The starting design was a 63-residue helical minibinder, modelled with its second and third helices lying against an HTH MarR-type domain-containing protein from Ktedonobacterales.

Target sequence: MRAKRNASKAHAHPASSQEQEPLNTGIARVLPERLLTDQAYLLGRLGREARRQFTQVLSAWELHPSHYGILLLLEAIGQASQQHLARTLTIDRANMVTLLDTLEERGFIERQADPRDRRRHVVKLTASGQEELQQIRQARAKTDEAFFAGLDNEEQGTLHRLLVKLFNSLTEDHEM

Starting binder sequence: SILEYYKKKALKIGKKYKNPYKALNAMLEFVFENAEKVSPEIQDNLELFAFKYMDKLKKELAQ

Predicted complex (target, then binder):
């Protein structure tokens, strides 16, 4: 008869499927299983969680997703008027002024009066802004990797195609 | 307006903190908790309001 040794190593597997609701996180794993059958509800909750995670990541840079959107657009098109940025990003004038003030104060953009129209300003990324954008991009990629980690690569590819298909169908019906 | 209603609530929360980052995080938590009750546009404005308040506190502490 052998004496038992060390049996305190627990195997971690909650047999119960009891849901623990973390305060205010709203993540899908805390939902009752019956709500998991409502596709529109799921999309809404997943979208809010993805947005929450990205906003939290950007808060370490003391920036908002709208600041990041401005930097991305400027990287893509080189330079733009303040009016063009506001229209393209669907940001009202007052908020755009505040957003650009922050980015300029941080040294990520520069603004110059347009030589042909002094009431217009041309906005460009600085070298510091380009470097910061790359750092944020890397942090975003890690966040996205974690967010989608429950899906394998094939499943993620399928989800992407379905999301694009759905998006195109909805925007084509509302194009005016 | 719905936006002004939520701005007032968020501001009361932010005022509990002297640390700008703690104020920002608490205000953002409030916004996320109420995200289902507002449009995406209103949520964006509330988040920007929280960042604006953080910047205000940072400037006050730098003086």
């Amino acid at each position: 008869m052998r004496a038992k040794r060390n049996a305190s190593k627990a195997h971690a597997h909650p047999a119960s499927s009891q849901e623990q609701e973390p305060l205010n996180t709203g993540i899908a794993r805390v939902l009752p299983e019956r709500l998991l059958t409502d596709q529109a509800y799921l999309l809404g909750r997943l979208g809010r969680e993805a947005r929450r995670q990205f906003t939290q990541v950007l808060s370490a840079w003391e920036l908002h997703p709208s600041h990041y959107g401005i930097l991305l657009l400027l990287e893509a098109i080189g330079q733009a008027s303040q009016q063009h940025l506001a229209r393209t990003l669907t940001i009202d004038r007052a908020n755009m002024v505040t957003l650009l003030d922050t980015l300029e104060e941080r040294g990520f953009i520069e603004r110059q009066a347009d030589p042909r129209d002094r009431r217009r300003h041309v906005v460009k990324l600085t070298a510091s802004g380009q470097e910061e954008l790359q750092q944020i991009r890397q942090a975003r990629a890690k966040t996205d990797e974690a967010f989608f980690a429950g899906l394998d690569n094939e499943e993620q590819g399928t989800l992407h195609r379905l999301l694009v298909k759905l998006f195109n169908s909805l925007t084509e019906d509302h194009e005016m | 307006s719905i936006l002004e209603y939520y701005k007032k609530k968020a501001l009361k929360i932010g005022k509990k903190y002297k640390n700008p980052y703690k104020a920002l995080n608490a205000m953002l938590e409030f916004v996320f908790e109420n995200a289902e009750k507002v449009s995406p546009e209103i949520q964006d404005n509330l988040e920007l309001f929280a960042f604006k308040y953080m910047d205000k506190l940072k400037k006050e502490l730098a003086q």

All structures were computed rather than measured, and so were the outcomes, which reflect how a prediction model rated each interface.

The binder's second helix rested Leu28 and Phe32 on the target around Thr55, while its Glu36 paired with target Arg45 and Arg48. From the third helix, Phe51 lay against target Ser59 and the loop from Glu62 to His64, and binder Glu47 reached target Arg51 and His64.

## Design 1: positions 36 and 47

With tyrosine in place of Glu36 and aspartate in place of Glu47, the design ranked lower than the start. Both glutamates had formed salt bridges with target arginines. Tyrosine lacks the charge and aspartate has less reach, but the variant could not be placed reliably, and either might have been responsible.

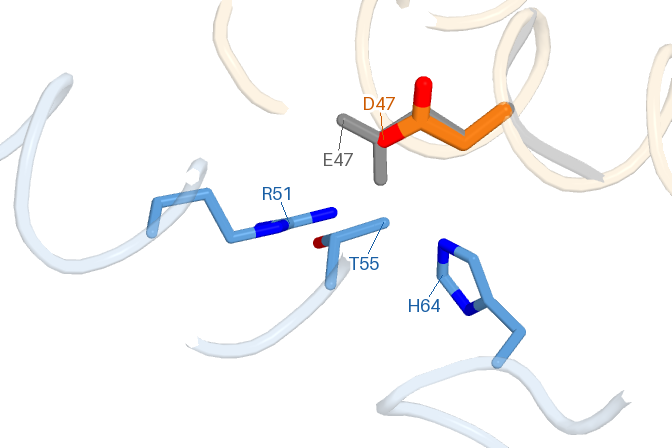
Aspartate (orange) in place of Glu47 (gray), overlaid on the earlier pose, with target Arg51, Thr55 and His64 in blue. The close-ups each come from a single predicted structure, whose polar contacts are dashed; the description keeps to bonds found in a majority of the models.

## Design 2: positions 32 and 51

Leucine in place of Phe32 and proline in place of Phe51 lowered computed binding. The rings had covered the target's helix around Thr55 and its adjoining loop. No dependable pose emerged; besides the loss of aromatic surface, proline may have disturbed the third helix.

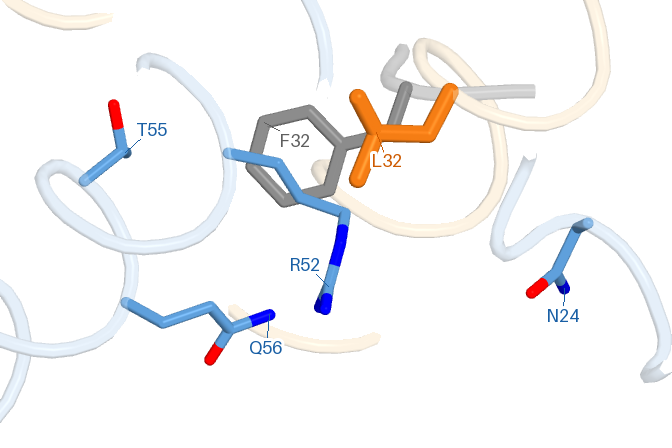
Leucine in place of Phe32, overlaid on the earlier pose beside target Arg52, Thr55 and Gln56.

## Design 3: positions 21 and 48

With asparagine in place of Tyr21 and isoleucine in place of Leu48, the modelled interface improved, making this the running best. Ile48 kept leucine's contacts with target His64 and Asn95 and added Leu99, perhaps because its branching fitted that patch better. Asn21 only grazed target Glu62, where tyrosine had made no consistent contact, and binder Asp55 gained a hydrogen bond to target Thr102. Neither substitution was tested alone.

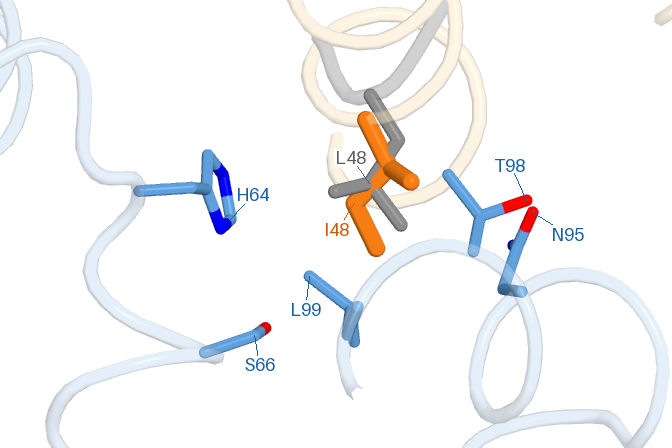
Isoleucine in place of Leu48, with target His64, Asn95 and Leu99.

## Design 4: positions 24, 47 and 51

Serine in place of Leu24, arginine in place of Glu47 and asparagine in place of Phe51 were predicted to be severely damaging. The pose was uncertain. Arginine would plausibly repel target Arg51, the glutamate's former partner, and asparagine could hardly cover the target loop as the ring had.

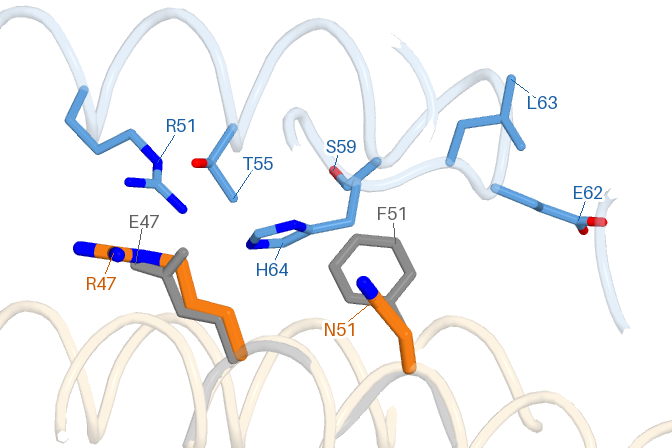
Asparagine in place of Phe51 and arginine in place of Glu47, overlaid on the earlier pose near target Arg51, Glu62 and His64.

## Design 5: positions 28 and 36

With proline in place of Leu28 and methionine in place of Glu36, computed binding went down sharply. The model found no convincing placement. Proline probably strained the helix where leucine had met target Thr55, and neutral methionine could not replace the salt bridges to target Arg45 and Arg48.

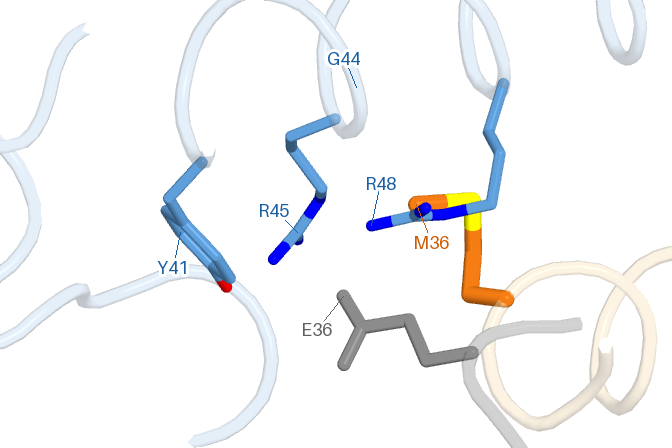
Methionine in place of Glu36, overlaid on the earlier pose by target Arg45 and Arg48.

## Design 6: positions 21, 32 and 51

Tyrosine in place of Asn21, lysine in place of Phe32 and isoleucine in place of Phe51 made binding less likely, by the model. Tyr21 and Lys32 found no stable partners, and Ile51 retained only target His64. The binder shifted, pairing its Lys7 with target Asp92 but releasing its Leu28, Met54 and Asp55 contacts, which suggests the rings had helped hold it in register.

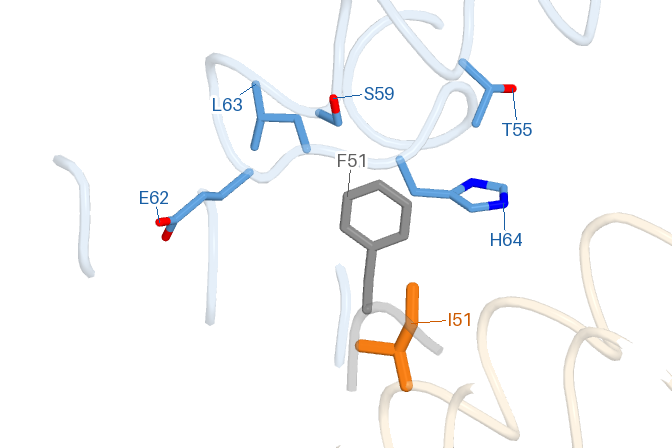
Isoleucine in place of Phe51, with target Ser59, Glu62, Leu63 and His64.

## Design 7: position 47

Isoleucine in place of Glu47 ranked far lower than the running best. The glutamate had made a salt bridge to target Arg51 and a hydrogen bond to target His64, neither possible for a hydrocarbon side chain. This substitution alone left the pose unresolved, arguing that the site needed a polar partner.

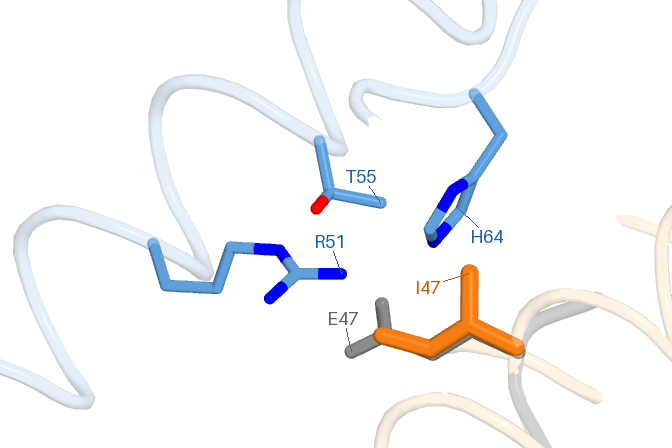
Isoleucine in place of Glu47, overlaid on the earlier pose beside target Arg51, Thr55 and His64.

## Design 8: position 55

Tyrosine in place of Asp55 was predicted to be advantageous and was carried forward. Aspartate had hydrogen-bonded to target Thr102; tyrosine instead lay against target Thr102 and Glu62 and hydrogen-bonded to the latter's backbone. The larger ring, and perhaps the removal of an acid near that glutamate, apparently outweighed binder Phe32 losing touch with target Gln56.

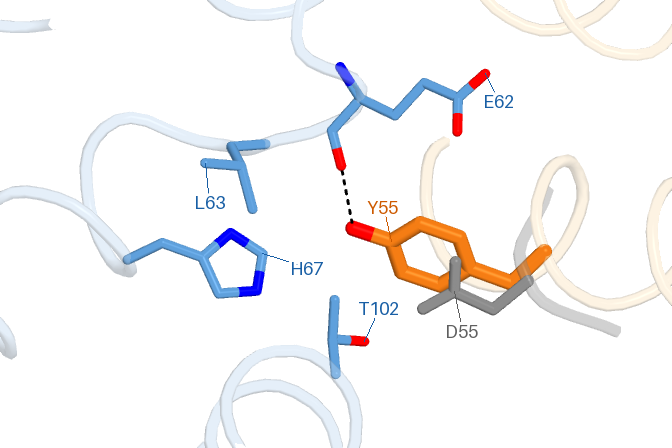
Tyrosine in place of Asp55, with target Glu62 and Thr102.

## Design 9: positions 25, 32 and 43

With glutamine in place of Asn25, histidine in place of Phe32 and glutamate in place of Gln43, computed binding went up, giving a new running best. Gln25 turned a glancing contact with target Ser59 into a hydrogen bond, and His32 met target Gln56 as well as Arg52 and Thr55. Whereas Gln43 had brushed target Arg51, Glu43 formed salt bridges with target Arg48 and Arg52.

Target Arg48 also gained hydrogen bonds to the backbone of binder Ala35 and Val38 and lay against binder Pro40. In exchange, the binder lost Glu36's packing on target Arg48, Glu47's salt bridge to target Arg51 and Ile48's contact with target Leu99.

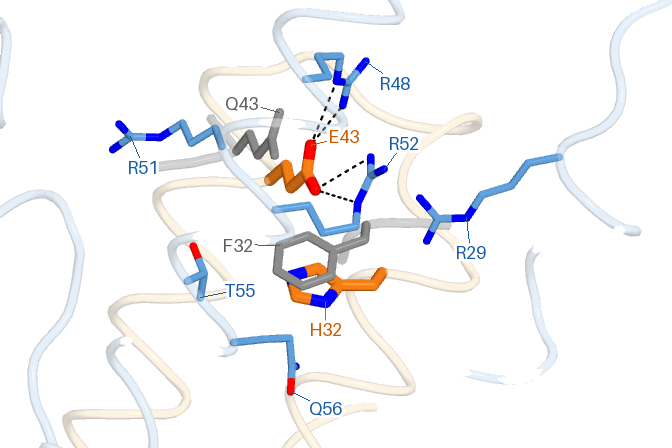
Histidine in place of Phe32 and glutamate in place of Gln43, with target Arg48, Arg52, Thr55 and Gln56.

## Design 10: position 43

With aspartate in place of Glu43, the modelled interface deteriorated. The shorter acid lost both salt bridges, and target Arg48 left binder Ala35, Val38 and Pro40. A new hydrogen bond from binder Asn45 to target Asp92 did not compensate. Glutamate's extra methylene seems to have supplied the reach to hold the arginine against the binder.

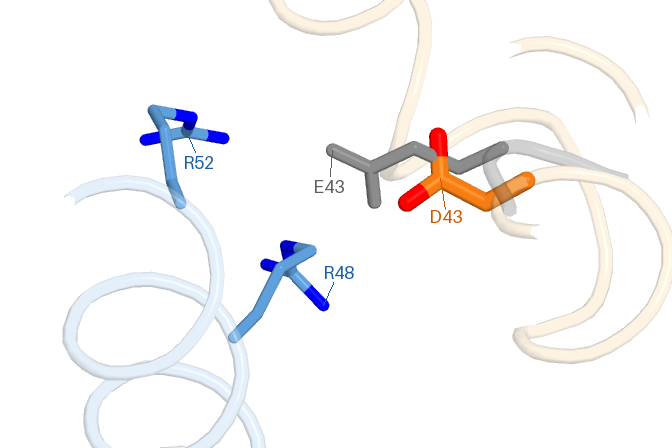
Aspartate in place of Glu43, with target Arg48 and Arg52.

## Design 11: positions 25 and 32

Glutamate in place of Gln25 and phenylalanine in place of His32 made binding much less likely, by the model. The hydrogen bond to target Ser59 disappeared, the pose moved, and binder Lys59 lost its salt bridge to target Glu105. Phenylalanine kept histidine's contacts, so suspicion falls on the new charge at 25, although it was not isolated.

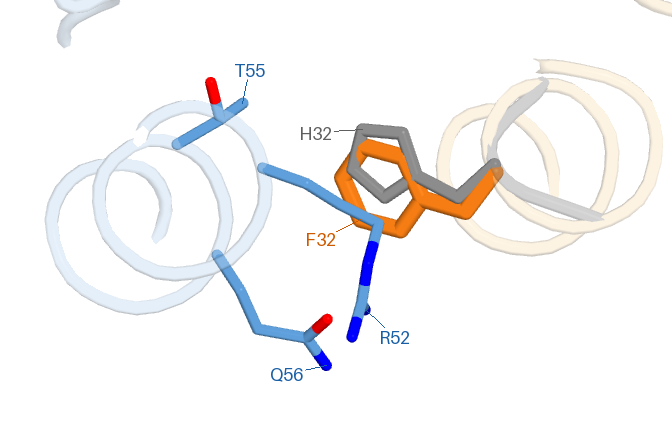
Phenylalanine in place of His32, with the old binder overlaid on the new pose by target Arg52, Thr55 and Gln56.

## Design 12: position 21

Leucine in place of Asn21 ranked lower. Like asparagine, it only skimmed the target, at Ser59 as well as Glu62, while binder His32 gained a hydrogen bond to target Gln56. These contacts did not explain the decline.

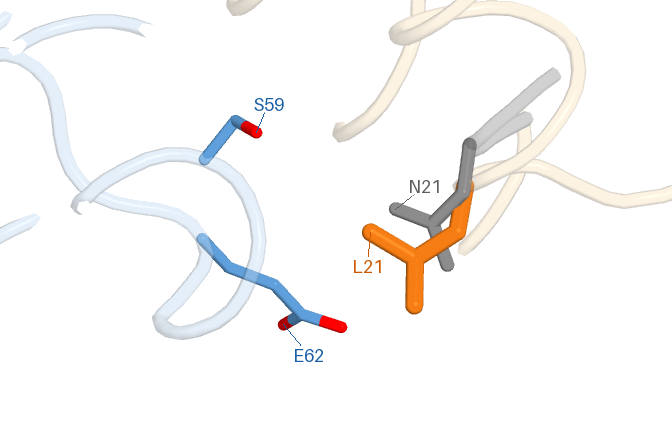
Leucine in place of Asn21, with target Ser59 and Glu62.

## Design 13: positions 47, 48 and 58

With leucine in place of both Glu47 and Ile48, and methionine in place of Lys58, computed binding fell steeply. No trustworthy pose remained. The new side chains could supply neither Glu47's hydrogen bonds to target Thr55 and His64 nor Lys58's salt bridge to target Glu62, a likely reason for the fall.

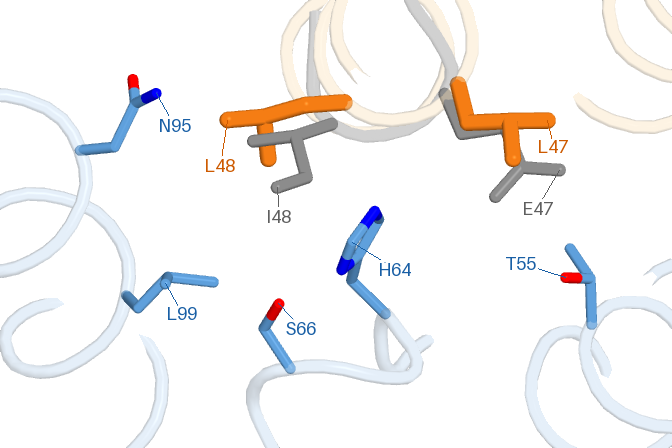
Leucine in place of both Ile48 and Glu47, with target Thr55, His64 and Asn95.

## Design 14: positions 28, 44 and 47

Glutamate in place of Leu28, tyrosine in place of Asp44 and glutamine in place of Glu47 were predicted to be highly damaging. The binder's placement was doubtful. A charge had replaced the leucine against target Thr55, and the acid paired with target Arg51 was gone, so glutamine at 47 could not be judged separately.

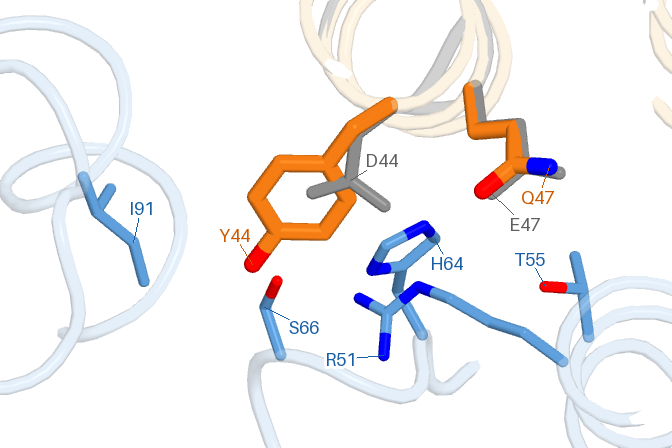
Tyrosine in place of Asp44 and glutamine in place of Glu47, overlaid on the earlier pose near target Arg51, Thr55 and His64.

## Design 15: position 24

With glutamate in place of Leu24, the modelled interface deteriorated greatly. No clear pose survived, which leucine's faint contact with target Ser59 did not explain. Possibly a charge was costly to bury there, or leucine supported the binder's own fold.

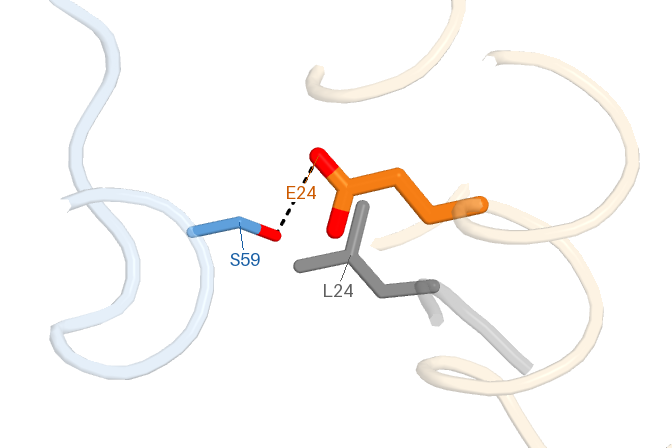
Glutamate in place of Leu24, with target Ser59.

## Design 16: positions 25, 47 and 51

Lysine in place of Gln25, isoleucine in place of Glu47 and leucine in place of Phe51 ranked far lower. The old residues had engaged the target from Thr55 to His64, and the variant had no reliable pose. Isoleucine at 47 had been severely damaging alone in the model and may have sufficed here.

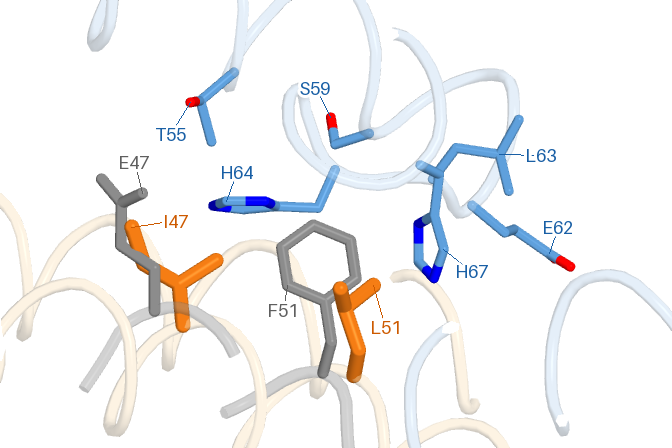
Leucine in place of Phe51 and isoleucine in place of Glu47, with target Thr55, Ser59, Glu62 and His64.

## Design 17: positions 21, 48 and 54

With arginine in place of Asn21, leucine in place of Ile48 and histidine in place of Met54, computed binding went down. Yet Arg21 gained a salt bridge to target Glu62 and a hydrogen bond to the target's Ala60 backbone. His54 added a hydrogen bond to the same glutamate, and Leu48 kept isoleucine's partners. The contacts offered no clear explanation.

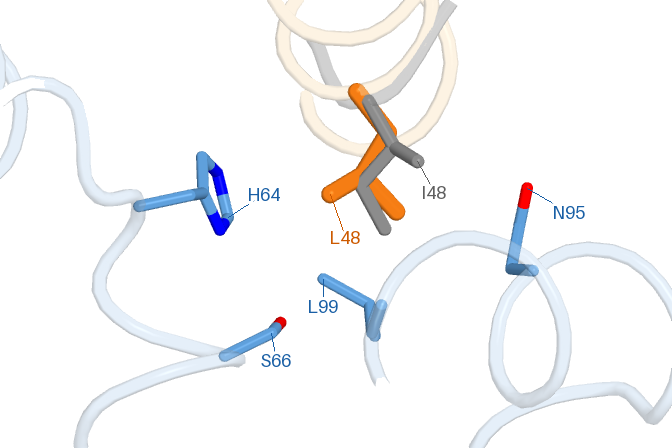
Leucine in place of Ile48, with target His64, Asn95 and Leu99.

## What the predictions favored

Design 9 was the overall best and ranked far higher than the start, carrying Asn21, Gln25, His32, Glu43, Ile48 and Tyr55.

Final binder sequence: SILEYYKKKALKIGKKYKNPNKALQAMLEFVHENAEKVSPEIEDNLEIFAFKYMYKLKKELAQ

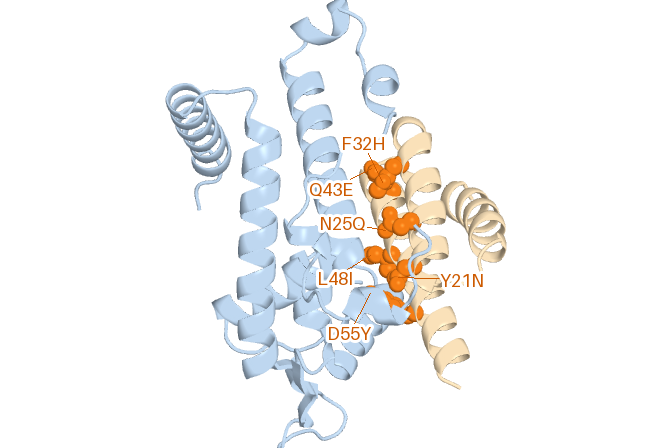
The final complex, with the target pale blue, the binder pale orange and side chains differing from the start as orange spheres.

The predictions favored acids at binder positions 36, 43 and 44, facing the target's arginine-rich helix. The clearest evidence, from single substitutions, supported glutamate's length at 43, glutamate over isoleucine at 47, tyrosine over aspartate at 55, leucine over glutamate at 24 and asparagine over leucine at 21. Combined substitutions suggested neutral, hydrogen-bonding glutamine at 25, aliphatic side chains at 28 and 48, and rings at 32 and 51, while the binder's Lys58 and Lys59 complemented target Glu62 and Glu105.

By the model, the things to avoid were a hydrophobic residue at 47, a shortened acid at 43, an acid at 24 and probably at 25 or 28, and, less certainly, proline within either contacting helix.